The target was the phosphohistidine phosphatase SixA from Cellvibrionaceae: MELFVLRHGHAEAEASSDSLRPLSATGAKEIAEIYSKCSDSLANVELILVSPYVRAQQTLSTLTDLSPHLQNVPQQTTTLLVPGASSMAIIDYLYTQATECSVGSILLVSHQPLVGTLVDSLCNLDPGCYRMGTAAMASIDADVVAAGCAELRWLRHP

The starting binder was an antibody Fv: VH: EVQLVESGGGLVQPGGSLRLSCAASGFTIDDFPMHWVRQAPGKGLEWVAYILPDANLRSYADSVKGRFTISADTSKNTAYLQMNSLRAEDTAVYYCARRRERNRRNPRGPVGKAFAYWGQGTLVTVSS VL: DIQMTQSPSSLSASVGDRVTITCRASQSVFFLLAWYQQKPGKAPKLLIYSASNLQSGVPSRFSGSRSGTDFTLTISSLQPEDFATYYCQQTQKNPRTFGQGTKVEIK

Modelled complex:
Amino acid sequence: MELFVLRHGHAEAEASSDSLRPLSATGAKEIAEIYSKCSDSLANVELILVSPYVRAQQTLSTLTDLSPHLQNVPQQTTTLLVPGASSMAIIDYLYTQATECSVGSILLVSHQPLVGTLVDSLCNLDPGCYRMGTAAMASIDADVVAAGCAELRWLRHP
Amino acid sequence: EVQLVESGGGLVQPGGSLRLSCAASGFTIDDFPMHWVRQAPGKGLEWVAYILPDANLRSYADSVKGRFTISADTSKNTAYLQMNSLRAEDTAVYYCARRRERNRRNPRGPVGKAFAYWGQGTLVTVSS
Amino acid sequence: DIQMTQSPSSLSASVGDRVTITCRASQSVFFLLAWYQQKPGKAPKLLIYSASNLQSGVPSRFSGSRSGTDFTLTISSLQPEDFATYYCQQTQKNPRTFGQGTKVEIK
Repeated sequence: MELFVLRHGHAEAEASSDSLRPLSATGAKEIAEIYSKCSDSLANVELILVSPYVRAQQTLSTLTDLSPHLQNVPQQTTTLLVPGASSMAIIDYLYTQATECSVGSILLVSHQPLVGTLVDSLCNLDPGCYRMGTAAMASIDADVVAAGCAELRWLRHP
Repeated sequence: EVQLVESGGGLVQPGGSLRLSCAASGFTIDDFPMHWVRQAPGKGLEWVAYILPDANLRSYADSVKGRFTISADTSKNTAYLQMNSLRAEDTAVYYCARRRERNRRNPRGPVGKAFAYWGQGTLVTVSS
Repeated sequence: DIQMTQSPSSLSASVGDRVTITCRASQSVFFLLAWYQQKPGKAPKLLIYSASNLQSGVPSRFSGSRSGTDFTLTISSLQPEDFATYYCQQTQKNPRTFGQGTKVEIK
């Protein structure tokens, strides 16, 4: 399986709740920049999983507005990708998509700290060895979708 | 066509330093982790170091930690191995290596992390 | 670190023989194992990745299999160009440890 892990773009600091904090204008520019660096890699994405949080939804919307291919890719909104979610829970779900649904390439749109713990867990990396900034994209090759069984191919920043 | 070319090997005294280079062509080193593997004369293969340039991720074998530093210059498409405090047991042919890419004719098949691409090797001799 | 125990350390065989080399991992590496061939003065050449997948350009007489933590490289009918040293490597995690090697010699 090919996995792309995208942290949402920069978000406004103020909202009525954290889940409602919207993508900022800076965040939208970051998404355009990361897309320009990743567009060829994303051409094979077959499924998109996205957090229900506004900033993640708007990150995805901004990305799909730039990408003819991604506009036609099925999307699933899931609480498995909220900031406090378990990396093991999303890994188990990804395993099911690979084995039971034959999905070969997935884009995840999520938040810190989850994106960091997910990449660390899959790729057997120590916490704090790298930075997942806003709108950072990680590419992971996971022939086995399990902890310690994947490899980080690249990590790009806007 | 993917190619890797090592250089910078030679004769050095114990305690000395040497910098190896791995010039890559046919791909951008930003897109793949780069590895160093060594082989002492008449011995087996030993993985030495790994770099993922954009993430600034590095990993080393215990035998070289604190003495060797892997780095990359993405503008020159070149990886480096700085070897300090060299010892006689560091005498080896040093290879740079890159893993397999995804087969676009079978994109759902396994990629594998196996080293499909190797340089010719460069000899480092640590002797008085 | 994951230890890779390769056997035998050497063997003698004739052209046309079936040759089997084994490799055991000290812990599960799933199917994340590679086999390499190396001739004197040359870099290693990848033969098998992910336990059983044949690398492009490698003859079909080479095959790989897995049973738990035990891995096997088989050459179904040995050819003159197959006299070399063979290495297994676990590819799950760093350090990407190699087996000690198996030298295949002409009988």

Binder residues are marked HC (heavy chain) or LC (light chain) and numbered sequentially along each chain. All structures and binding effects here are model predictions, not experimental findings.

The site centred on the target's C-terminal strand, E151 to R156, and its neighbouring strands and loops. HC CDR3 faced the acidic target residues E2, E46, D141, D143 and E151, while HC CDR1 faced the basic R153 and R156. HC CDR2 covered a largely hydrophobic patch including L125, C129, Y130 and L152, and LC CDR1 lay against target V144 and C149.

The first mutant carried LC F30I, in CDR1, and the predicted verdict was essentially unchanged binding. Isoleucine rested against target C149 as phenylalanine had, although nearby LC L32 lost its contact with that cysteine. The aromatic ring therefore appeared dispensable. The starting design remained the current lead.

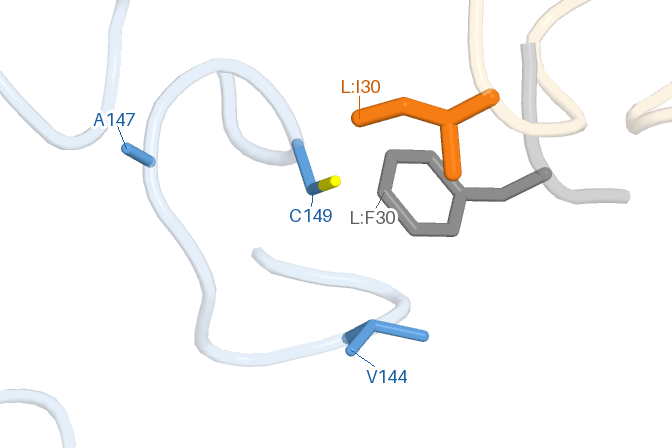
LC F30I beside target V144, A147 and C149, with the old side chain in gray, the new one in orange and target residues in blue. Each close-up shows one of several predicted models, with close polar atoms joined by dashes; the discussion ignores those that don't recur across predictions.

The HC R102D mutant, changed in CDR3, was predicted to bind less avidly than the current lead. Arginine had lain against target E2 and formed salt bridges with E2 and D141, whereas aspartate found no stable partner. A carboxylate facing two acidic residues probably turned attraction into repulsion, and the change was dropped.

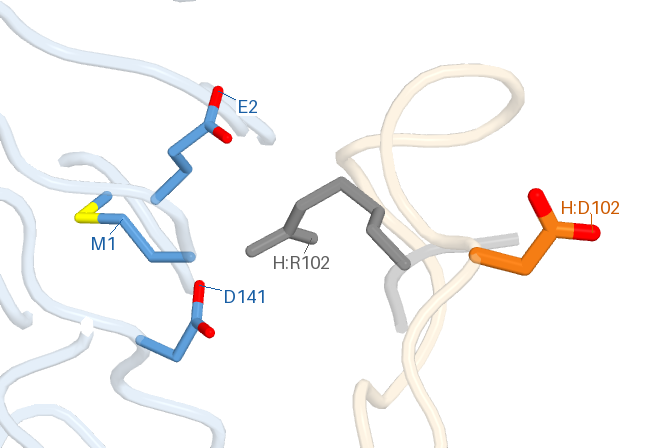
HC R102D with target M1, E2 and D141.

HC F32P in CDR1, LC S52T in CDR2 and LC Q92Y in CDR3 were computed together against the current lead, and the outcome was positive for binding. Where glutamine had only grazed target G148 and C149, LC Y92 packed against N124 and G148 and made a backbone hydrogen bond to N124. HC P32 touched target R153 less than phenylalanine had, while neighbouring HC D31 traded a backbone hydrogen bond to R153 for a salt bridge and packing. LC position 52 had no lasting contact before or after. This mutant alone could not apportion the credit, and all three changes were carried forward.

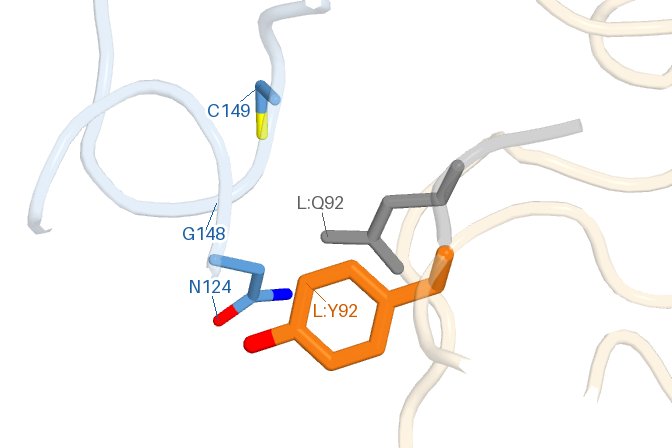
LC Q92Y with target N124, G148 and C149.

With HC L57Y introduced in CDR2, predicted affinity held roughly steady. Tyrosine kept leucine's contacts with target L125 and C129, reached Y130 and hydrogen-bonded to the backbone of D126. However, HC L52 lost its packing against target W154, which may have offset those additions. A new contact need not bring a net gain, and the current lead kept its leucine.

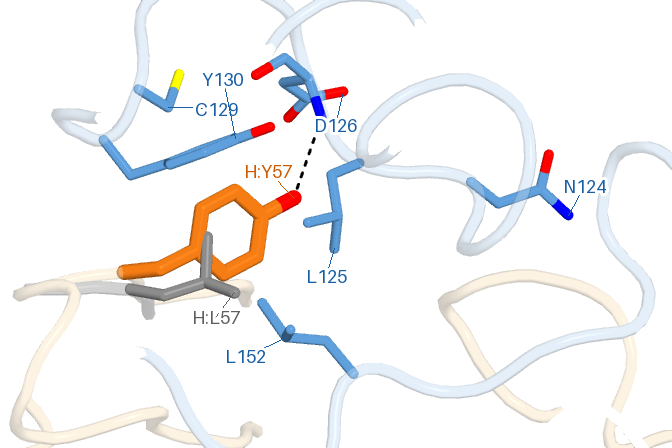
HC L57Y with target L125, D126, C129 and Y130.

LC F30L, in CDR1, seemed to enhance affinity in the model. Leucine only skimmed target A147 and C149, where phenylalanine had packed against C149, but adjacent LC F31 now settled onto that cysteine. Leucine may have left its neighbour more room. Since the equally sized isoleucine had brought no gain, shape presumably mattered as well as bulk. This mutant became the current lead.

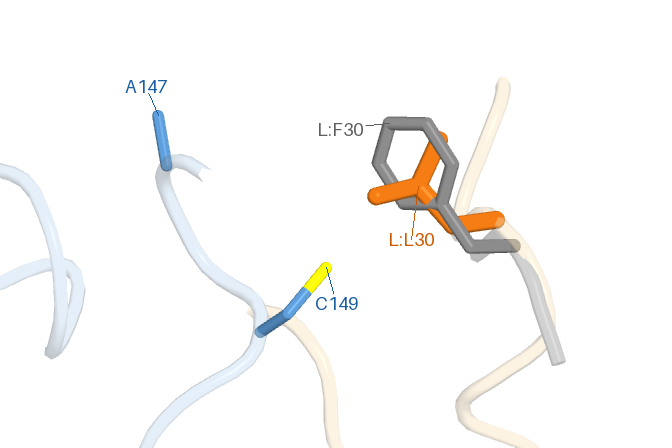
LC F30L with target A147 and C149.

For HC P32R, L57K and G112R, one in each HC CDR, the predicted verdict was greatly reduced binding. In the current lead, HC P32 lay lightly against target R153, HC L57 covered L125 and C129, and HC G112 made a backbone hydrogen bond to D143. The mutant could not be placed reliably on the target, so its contacts offered no explanation. Repulsion near target R153, charge on a hydrophobic patch and crowding at the glycine were all possible. None of the changes was kept.

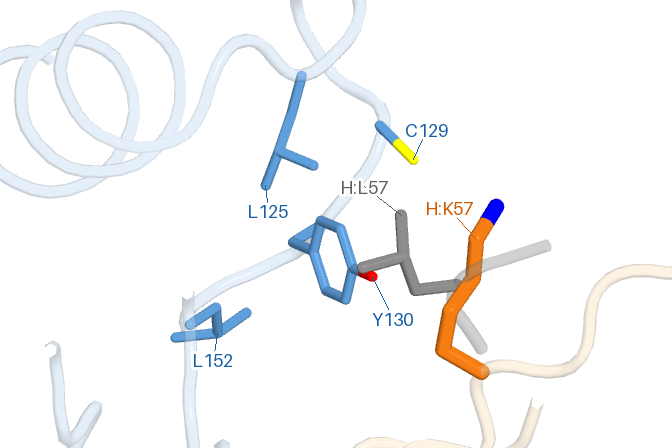
HC L57K with target L125, C129, Y130 and L152.

The HC L57E mutant was expected to bind less avidly than the current lead. Glutamate formed a salt bridge with target R131 but gave up leucine's packing against L125 and C129, and HC D31 lost its bridge to target R156. The new ion pair apparently did not repay these losses, consistent with a patch better suited to leucine or tyrosine. Leucine stayed.

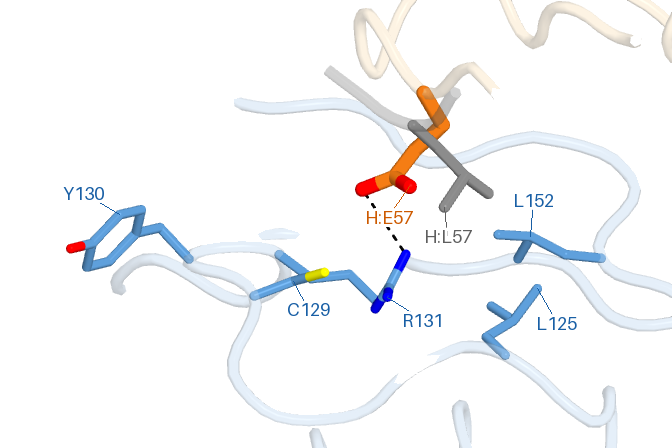
HC L57E with target L125, C129, Y130 and R131.

HC D31G, in CDR1, was computed against the current lead and came out positive for binding. Aspartate had packed against target R153 and W154 and formed salt bridges with R153 and R156. Glycine merely brushed R153 and W154, and HC K113 lost a hydrogen bond to the backbone of target G148. These contacts did not explain the gain. The aspartate may have been redundant, because in the resulting design HC E101 and HC D30 paired with the same two arginines. This mutant became the current lead.

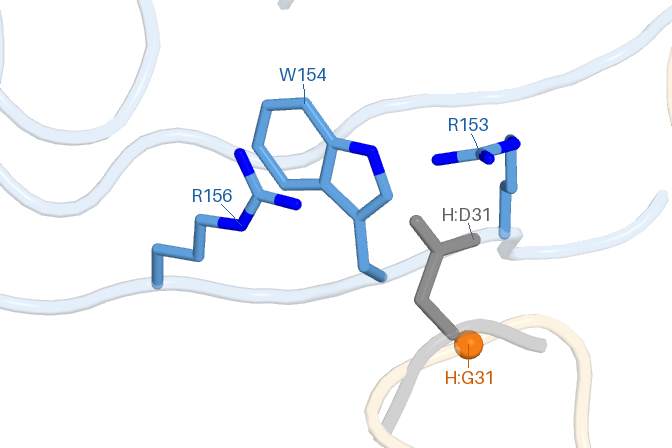
HC D31G with target R153, W154 and R156.

With LC Y92L introduced in CDR3, modelled affinity fell. Leucine preserved both the backbone hydrogen bond to target N124 and the packing against G148, so the contacts gave no clear reason. A flat ring might fit over a glycine better than a branched side chain does. Tyrosine was retained.

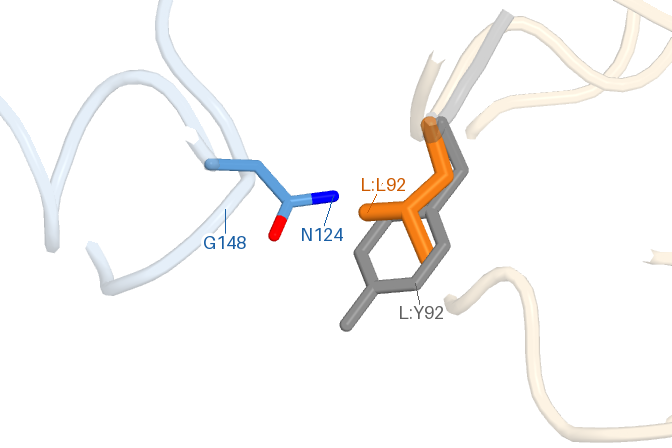
LC Y92L with target N124 and G148.

HC Y50W in CDR2, combined with HC G112F and LC K93D in the two CDR3 loops, seemed to diminish predicted affinity. Two marginal contacts became firmer: HC W50 packed against target L125, and LC D93 hydrogen-bonded to N124. However, HC F112 lost the backbone hydrogen bond that glycine had made to target D143, and HC R102 lost its salt bridge to E2. A bulky residue in place of glycine may have disturbed the loop, although that change was never tested alone. The set was discarded.

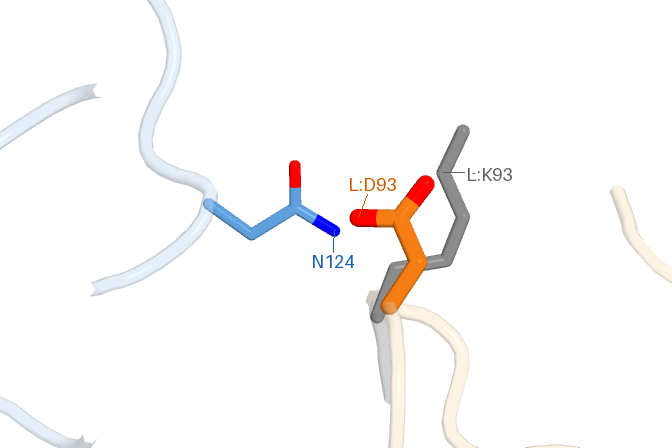
LC K93D with target N124.

The computed verdict on HC D30Y in CDR1, with LC Y92H and R96H in CDR3, was sharply reduced binding. LC H92 kept tyrosine's contacts with target N124 and G148. HC Y30 gave up the salt bridge to target R156 for glancing contacts, and LC H96 lost the bridge to E151 with nothing in its place. HC R104 gained a bridge to target E2 but also approached the like-charged R153. The lost ion pairs were plausible causes, though their effects could not be separated, and the current lead stood.

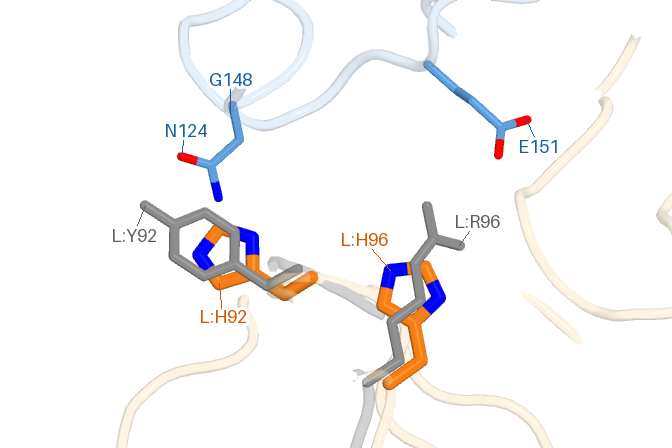
LC Y92H and R96H with target N124, G148 and E151.

The HC L57I mutant was predicted to bind about as well as the current lead. Isoleucine leaned on target Y130 instead of L125 and C129. Together with the tyrosine and glutamate results, this suggested that the patch accepted several hydrophobic shapes more readily than a negative charge. The change was not adopted.

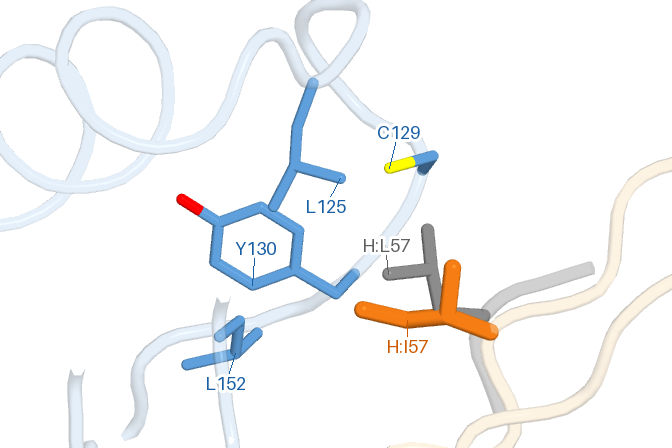
HC L57I with target L125, C129, Y130 and L152.

When HC P32I, in CDR1, was computed against the current lead, the outcome was negative for binding. Proline by now sat snugly against target R153, whereas isoleucine hardly reached it, and HC E101 lost its salt bridge to the same arginine. Proline's rigid ring may have held a local shape that supported both interactions, and it stayed in the design.

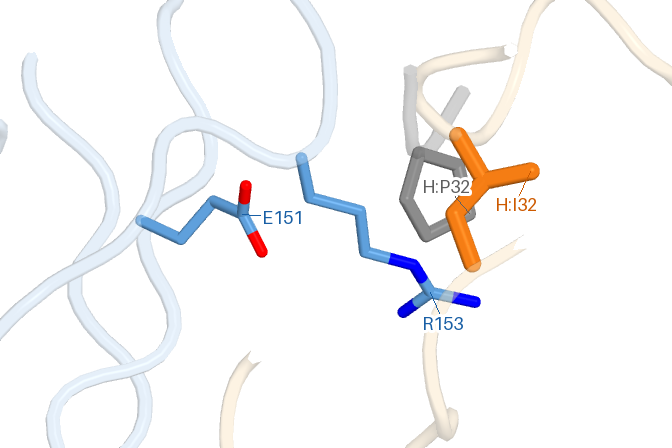
HC P32I with target E151 and R153.

With HC R104S, HC R108N and LC K93L introduced in the CDR3 loops, predicted affinity fell. HC position 104 had no stable contact as either residue, and LC L93 packed more closely against target N124 than lysine had. HC N108 only grazed target S102 and G104, losing arginine's salt bridge to E46 and hydrogen bond to the S102 backbone. That loss was the most visible candidate, but no single mutant confirmed it. The current lead was unchanged.

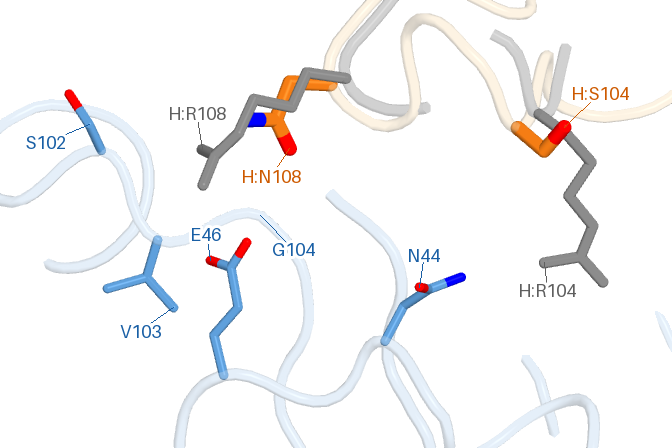
HC R108N and R104S with target N44, E46, S102 and G104.

HC R102H, in CDR3, seemed to diminish affinity in the model and was not kept. Histidine made only faint contact with target D141, replacing neither of arginine's salt bridges to E2 and D141. Because a mostly neutral residue had now fallen short, as aspartate had, the position probably needed arginine's reach and positive charge.

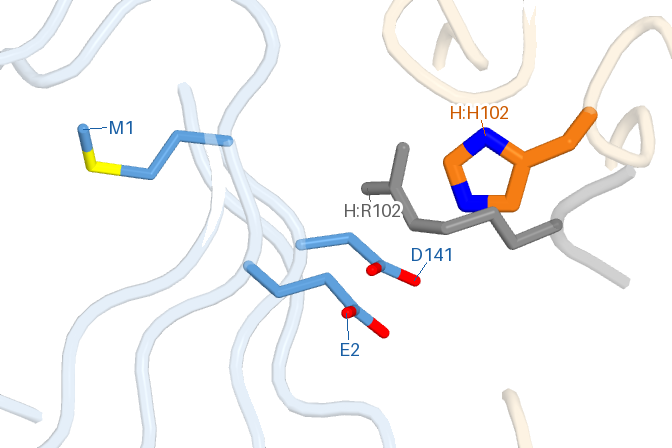
HC R102H with target M1, E2 and D141.

The predicted verdict on LC Y92Q, which restored the starting residue, was reduced binding. Glutamine kept the backbone hydrogen bond to target N124 but lost the packing against G148. This reversion isolated one member of the earlier HC F32P, LC S52T and LC Q92Y combination, indicating that tyrosine contributed in its own right, at least in the current lead. Since leucine had also fared worse despite touching G148, the ring's shape probably mattered. Tyrosine stayed.

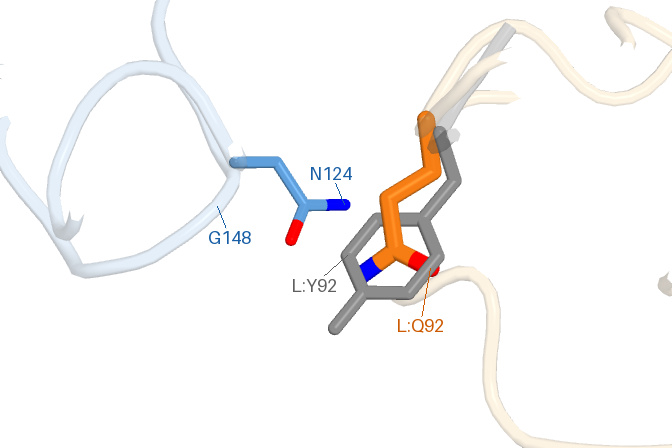
LC Y92Q with target N124 and G148.

The mutant combining HC D54I in CDR2 with HC R99Y and E101Q in CDR3 was expected to bind far less avidly than the current lead. HC D54 had lain at the fringe of target L155, R156 and H157. HC R99 had formed salt bridges with target D141 and E151, despite sitting near R153, and HC E101 had paired with R153. The model found no dependable binding arrangement for the mutant, so blaming the removal of this charge network remained an inference. The changes were dropped.

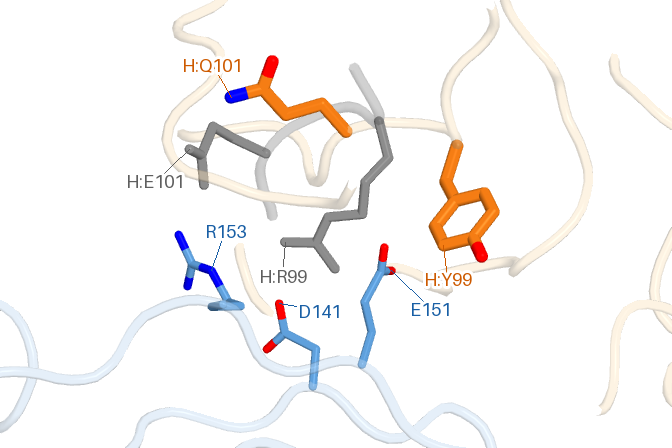
HC R99Y and E101Q with target D141, E151 and R153.

The best design overall carried HC D31G and F32P with LC F30L, S52T and Q92Y. It was predicted to bind far better than the starting design, with a confidently modelled interface.

Its sequence was: VH: EVQLVESGGGLVQPGGSLRLSCAASGFTIDGPPMHWVRQAPGKGLEWVAYILPDANLRSYADSVKGRFTISADTSKNTAYLQMNSLRAEDTAVYYCARRRERNRRNPRGPVGKAFAYWGQGTLVTVSS VL: DIQMTQSPSSLSASVGDRVTITCRASQSVLFLLAWYQQKPGKAPKLLIYSATNLQSGVPSRFSGSRSGTDFTLTISSLQPEDFATYYCQQTYKNPRTFGQGTKVEIK

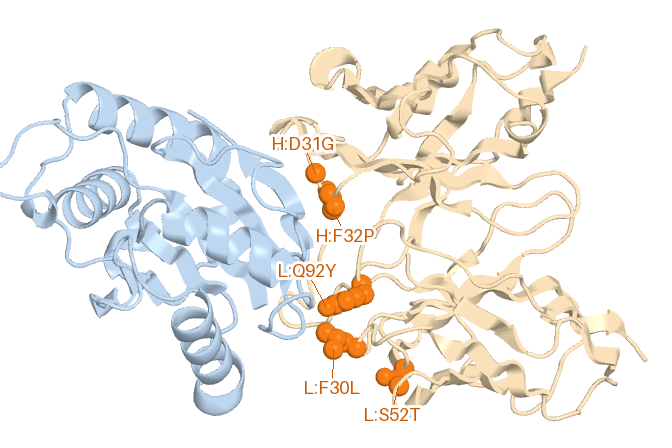
The whole final complex, with the target in pale blue, the binder in pale orange and the side chains that differ from the start as orange spheres.

The predictions favored a binder that matched this target's charges locally. Arginines served the acidic residues: HC R102 at target E2 and D141, HC R99 at D141 and E151, HC R108 at E46, and LC R96 at E151. Acidic HC D30 and E101 answered target R156 and R153. Of these positions, only HC 102 was tested alone, so support for the others came from contacts and combined changes.

Around those charges, the predictions favored glycine at HC 31, proline at HC 32, leucine at LC 30 beside LC F31, and tyrosine at LC 92 over target G148. HC L52 covered the target strand, and HC 57 accepted leucine, isoleucine or tyrosine. The predictions argued against breaking the salt bridges above, against trading hydrophobic packing at HC 57 for a charge and, more tentatively, against putting a bulky residue in place of HC G112, whose backbone engaged target D143.